Designing a minibinder for a Lactobacillaceae DUF2577 domain-containing protein

A phenylalanine on a short helix was the landmark of this site, with a methionine-bearing strand and a loop glutamine nearby. The target was a DUF2577 domain-containing protein from Lactobacillaceae, and the binder was an 89-residue helical miniprotein. All structures and binding effects here were predicted by computer, not observed in experiments.

Target sequence: MAGETMLSWWANRGGHDSEYSDIVFGTVVTEDPLTIQISNQMMLTEAFLNLSESVTDHKVKMKIDGKETTVTVLGALKKGDGVTMIRQDGGQQFYVLEKTGGDEDE

Starting binder: SREARRVLREFLEAYREGRRAGDVFRLIMVVNAYMYEVRERPELAGVKEVVARRGRDVLRLIRGMARSKSEFKRRVYEDFRAYYEEFAQ

The predicted pose of the binder on its target:
Amino acid sequence: MAGETMLSWWANRGGHDSEYSDIVFGTVVTEDPLTIQISNQMMLTEAFLNLSESVTDHKVKMKIDGKETTVTVLGALKKGDGVTMIRQDGGQQFYVLEKTGGDEDE
Amino acid sequence: SREARRVLREFLEAYREGRRAGDVFRLIMVVNAYMYEVRERPELAGVKEVVARRGRDVLRLIRGMARSKSEFKRRVYEDFRAYYEEFAQ
């Protein structure tokens, strides 16, 4: 009883299968509608994609000298952008985490 | 042409693999990729016709998703239908 449970527990409790989401790289092929190619043979459309805020245009509030300032971050994906994505459980949902390389300001 | 025969073979292989796996979402992703690949390449017009036929087969296969209780499946269907209709014009 304890031996089987311990082996199953040990094999499944490590940071192996339950903590591993697949990291998938892609390239933006079109912007509107958004499409991302993940291999020579597979292309994702918007229904498969969940965008992090960092890959969208969004507003950020900052305090400068005690004054609240609103800044627009131009993070929207452009054709040709490389992206890093996390394939979620089920394999049909892809979270677009960030542009590969992270060079928005450079 | 030699390029057309290669692209066709690769498409049919990928499509067949998705069919054998019973993975309809993989089929959608494969057809999406090849609709894009062949859409603006006149030398691949013969391949485009085959891709259009397989795309129609997929659209029929997934038509039940249009009324699925899953918003995800309804969106997958609508995305594919819209992309296919633009491609097949």

The binder's second and fourth helices made most of the initial contacts. Each round tested a change to the parent sequence, meaning the best design up to that point.

1. Arg26 to Ile altered a second-helix residue that only grazed the target's Met42. Owing to this change, the predicted complex weakened sharply. No reliable binding mode emerged. So faint a contact hardly explained the loss, though the arginine may have supported the binder's own helix.

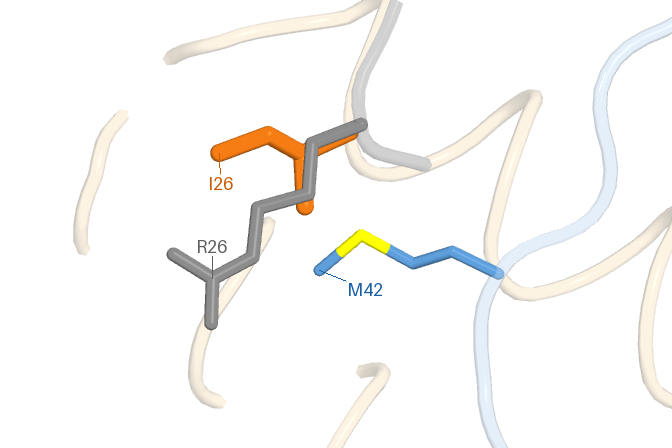
Arg26 to Ile near target Met42, overlaid on the parent's pose, with the old side chain gray, the new one orange and target residues blue. Here and below, any dashes link polar atoms that lie close in one sampled model; the text counts only contacts that most of the models share.

2. Tyr36 to Val replaced a second-helix ring that rested on the target's Val29 and Met43. The bottom line was much poorer predicted binding. The variant could not be placed with confidence, perhaps because valine was too short to cover that nonpolar patch.

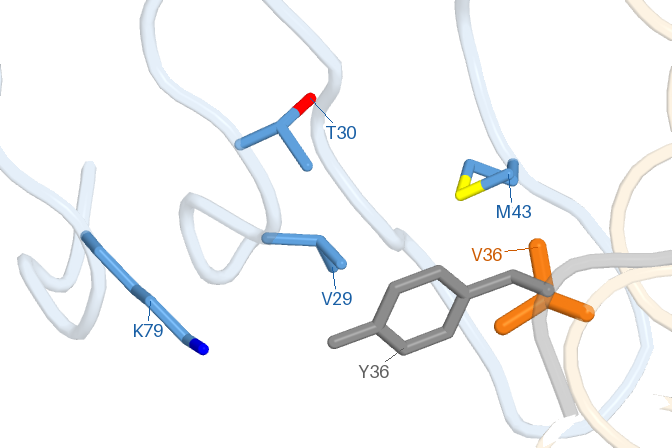
Tyr36 to Val, with target Val29, Thr30, Met43 and Lys79.

3. Phe72 to Leu, in the fourth helix, removed a ring lying against the target's Ala47, Phe48, Gln92 and Gln93. Predicted binding was down from the parent sequence. The pose became uncertain. Leucine kept the nonpolar character but probably lacked the broad face needed to span those residues.

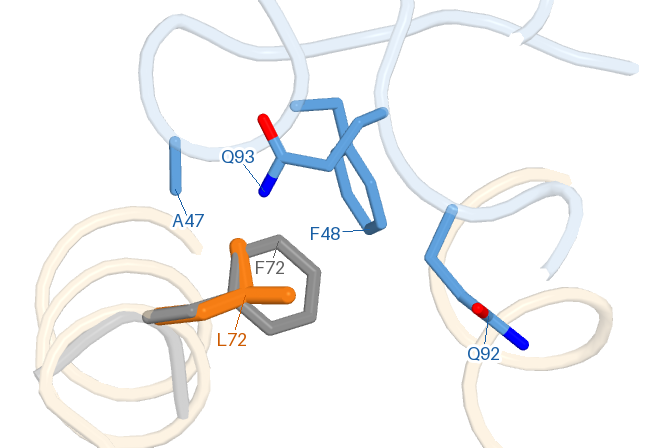
Phe72 to Leu on the parent's pose, with target Ala47, Phe48, Gln92 and Gln93.

4. Ile28 to Gln changed a second-helix residue nestled against the target's Phe48. With glutamine there, the modelled complex weakened greatly. It had no dependable pose, plausibly because a polar amide made a poor cover for the aromatic ring.

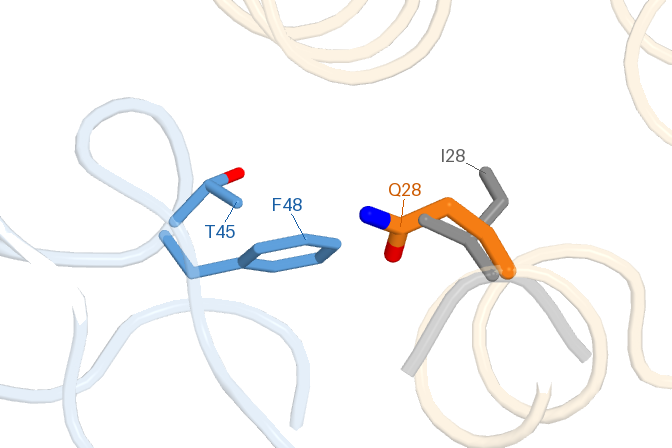
Ile28 to Gln on the parent's pose, with target Thr45 and Phe48.

5. Phe25 to Leu, in the same helix, replaced a ring touching the target's Phe48 and Gln92. The net result was far poorer predicted binding. Again no trustworthy arrangement appeared, suggesting that ring size and shape mattered beside Phe48, beyond simple hydrophobicity.

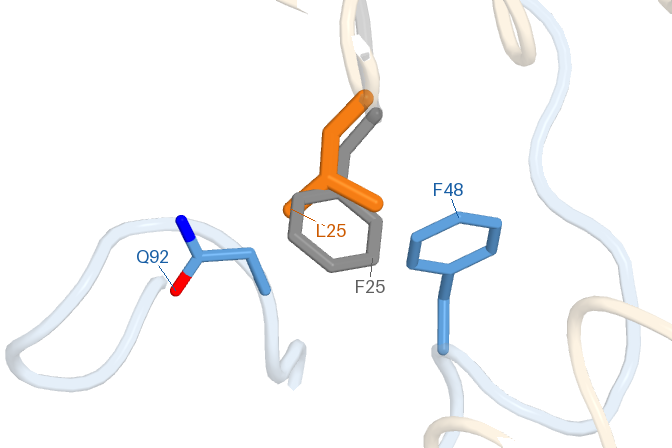
Phe25 to Leu on the parent's pose, with target Phe48 and Gln92.

6. Ala33 to Asn enlarged a small second-helix residue sitting against the target's Gln41 and Met42. Predicted binding was about level with the parent sequence, which was retained. Asparagine added hydrogen bonds to target Gln37 and the Asn40 backbone, and reached Met43. However, binder Asn32 lost its bond to the Met43 backbone and binder Tyr34 its bond to Gln41, so gains and losses may have cancelled.

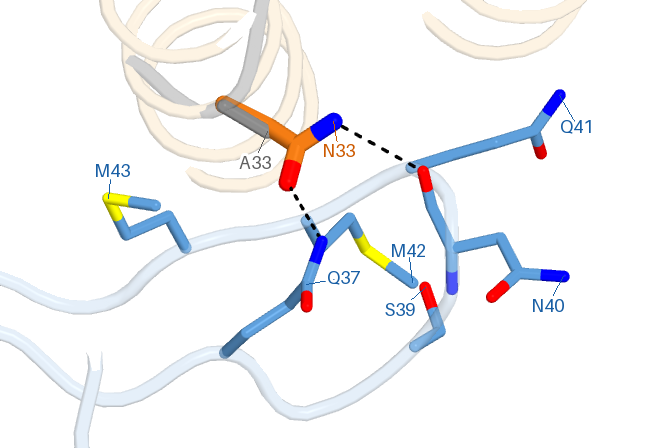
Ala33 to Asn, with the parent overlaid on the new pose, beside target Gln37, Asn40, Gln41, Met42 and Met43.

7. Val31 to Leu involved a second-helix position with no persistent target contact. Owing to this change, the predicted complex strengthened, and Leu31 was carried forward. Leucine made no lasting contact either. It favors helices more than valine does, so it may have steadied the binding helix.

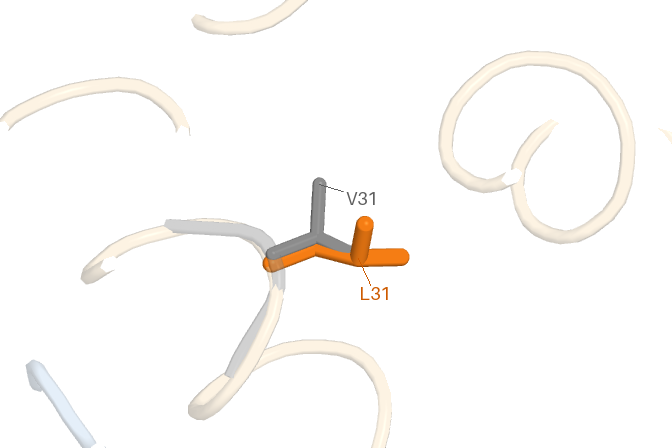
Val31 to Leu, with no target residue near enough to draw.

8. Glu37 to Leu removed a charge from the second helix, where the glutamate had no regular partner on the target. The bottom line was improved predicted binding, and Leu37 joined Leu31 in the parent sequence. Leucine also stayed clear of the target, leaving the gain unexplained by contacts.

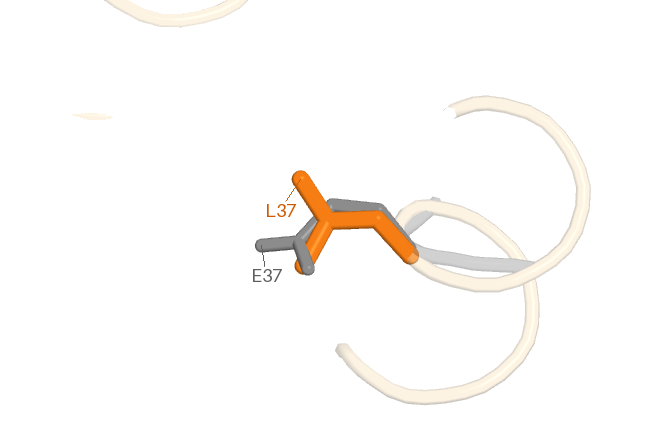
Glu37 to Leu, with the parent overlaid on the new pose and no target residue in range.

9. Asp79 to Glu lengthened a fourth-helix side chain that touched the target's Thr45 and hydrogen-bonded to it and to the Ala47 backbone. Predicted binding was up on the parent sequence, and Glu79 was kept. Glutamate held those bonds, also bonded to the Glu46 backbone, and lay against all three residues. Binder Asn32 gained contact with Thr45 and binder Tyr36 with Thr30, while binder Phe72 and Val76 left Ala47. The longer reach probably seated the carboxylate better at the start of the target's helix, where backbone NH groups welcome negative charge, despite the nearby acid of Glu46.

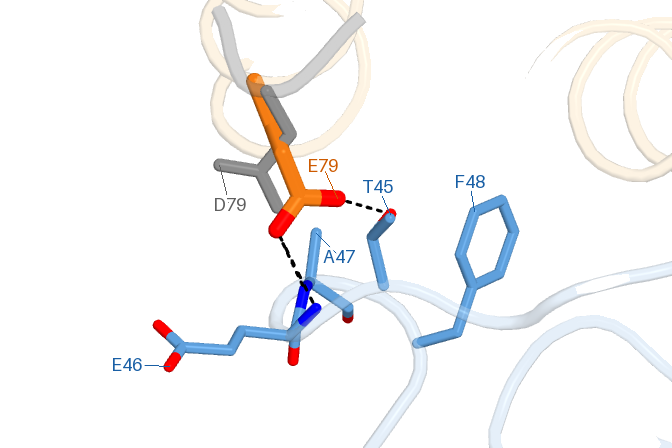
Asp79 to Glu, with target Thr45, Glu46, Ala47 and Phe48.

10. Glu78 to Arg reversed a fourth-helix charge that had no sustained contact with the target. The modelled complex stayed about as strong as before, and the change was not adopted. Arginine found no steady partner either, so charge here seemed to matter little.

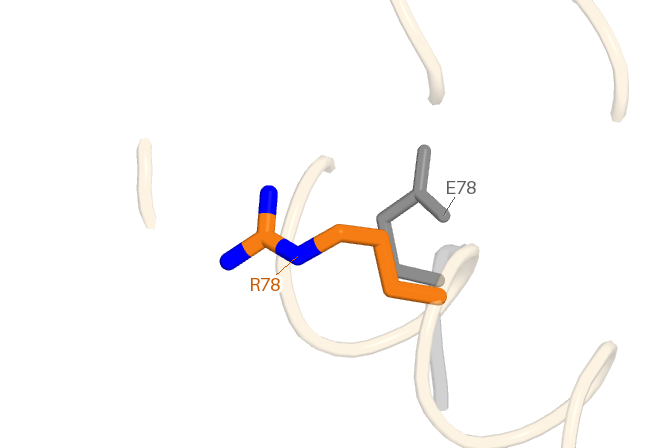
Glu78 to Arg, with no target residue close enough to show.

11. Ala33 to Thr returned to the position beside the target's Gln41 and Met42. On balance, predicted binding was essentially unaffected, and alanine stayed. Threonine hydrogen-bonded to target Gln37 and the backbone of Gln41, Met42 and Met43. Binder Tyr34 lost its bond to Gln41 and binder Asn32 its packing against Thr45, which looked like another even trade.

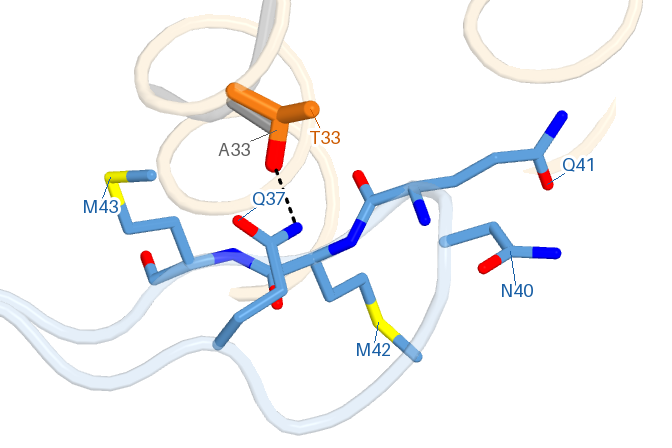
Ala33 to Thr, with target Gln37, Asn40, Gln41, Met42 and Met43.

12. Glu79 to Lys reversed the charge that bonded to the target's Thr45 and the backbone of Glu46 and Ala47. Predicted binding fell far below that of the parent sequence. No convincing pose remained. Lysine might have paired with Glu46, but it could not accept hydrogen bonds from the backbone, which apparently mattered more.

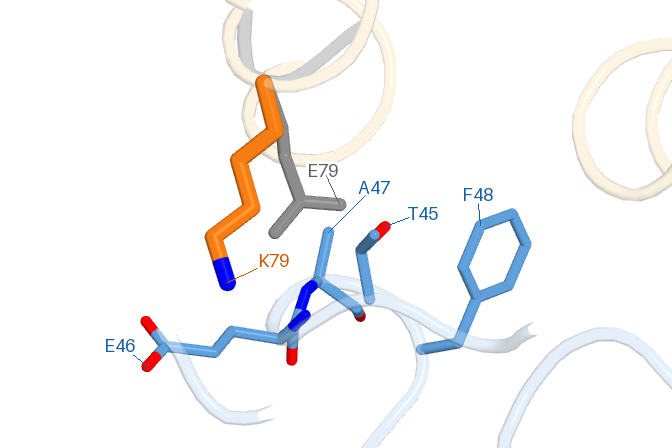
Glu79 to Lys on the parent's pose, with target Thr45, Glu46, Ala47 and Phe48.

13. Val76 to Ala trimmed a fourth-helix residue touching the target's Phe48. The predicted complex held much as before, and valine was retained. Alanine merely brushed target Ala47. Binder Phe72 regained Ala47, while binder Asn32 and Tyr36 lost packing against Thr45 and Thr30, respectively. The valine's contact with Phe48 thus seemed dispensable.

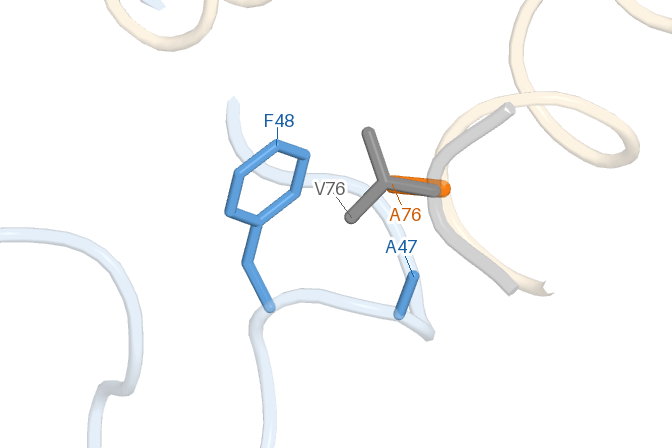
Val76 to Ala, with target Ala47 and Phe48.

14. Glu79 to Ser shortened and neutralized the side chain that engaged the target's Thr45, Glu46 and Ala47. The upshot was much poorer predicted binding. Serine kept only the hydrogen bond to Thr45. Together with the aspartate and lysine results, this suggested a need for an acid able to reach the backbone.

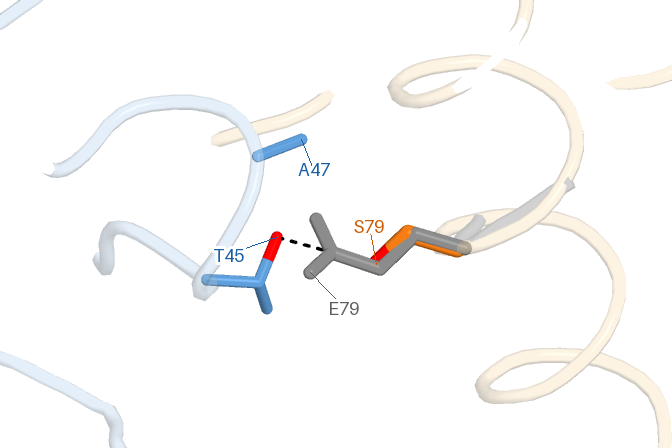
Glu79 to Ser, with the parent overlaid on the new pose, beside target Thr45 and Ala47.

15. Asn32 to Arg replaced a second-helix amide that touched the target's Met43 and Thr45, hydrogen-bonding to the former's backbone and to the latter. Predicted binding was sharply down from the parent sequence. Arginine touched both residues but made neither bond. Binder Glu10 also lost its backbone bond with Gln41, although binder Phe72 regained Ala47. The compact amide probably supplied a geometry that the long cation could not.

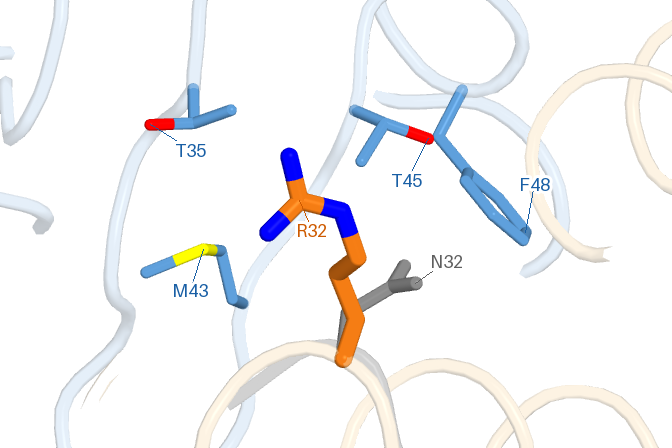
Asn32 to Arg, with target Thr35, Met43, Thr45 and Phe48.

16. Ala33 to Ser added a hydroxyl next to the target's Gln41 and Met42. The modelled complex remained about as strong, and alanine was kept. Serine preserved both contacts and hydrogen-bonded to target Gln37. As with asparagine and threonine, that bond brought no net gain, perhaps because it only replaced bonds to water.

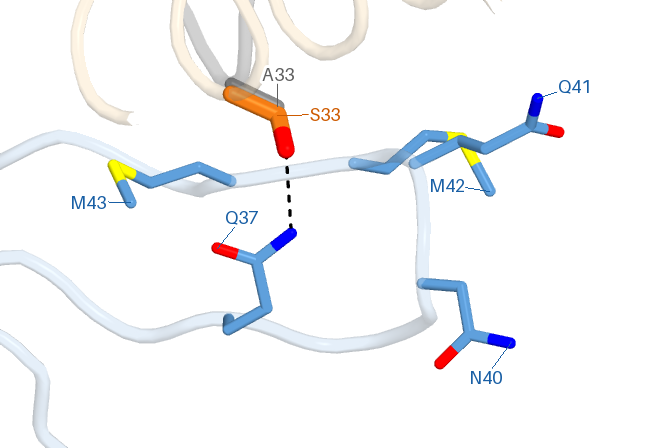
Ala33 to Ser, with target Gln37, Asn40, Gln41, Met42 and Met43.

The best design combined Val31 to Leu, Glu37 to Leu and Asp79 to Glu. It was predicted to bind far better than the starting binder, with a confidently modelled interface.

Final binder: SREARRVLREFLEAYREGRRAGDVFRLIMVLNAYMYLVRERPELAGVKEVVARRGRDVLRLIRGMARSKSEFKRRVYEEFRAYYEEFAQ

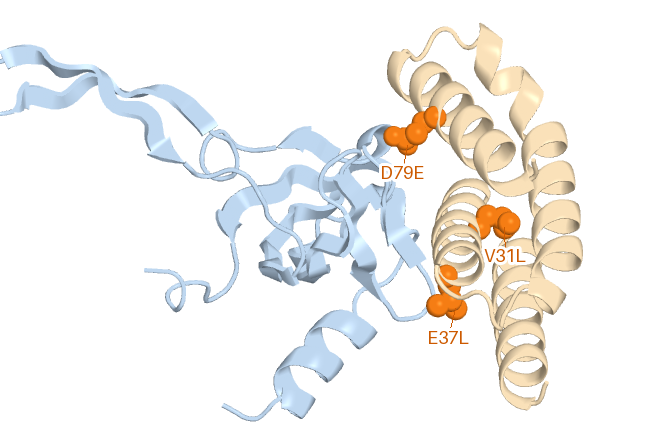
The whole final complex, with the target pale blue, the binder pale orange and the changed side chains as orange spheres.

The predictions favored a nonpolar collar around the target's Phe48, with aromatic rings at binder positions 25 and 72 and isoleucine at 28. Binder Met29 also lay there, although it was never varied. Tyr36 suited the patch at target Val29 and Met43. The key polar partners were Asn32, bonding to target Met43 and Thr45, and Glu79, reaching the backbone of Glu46 and Ala47. Away from the main contacts, the models preferred leucine at 31 and 37 and arginine over isoleucine at 26, while positions 33, 76 and 78 tolerated the changes tried. They argued against shrinking the aromatic residues, making position 28 polar, placing arginine at 32, or giving up the acid at 79.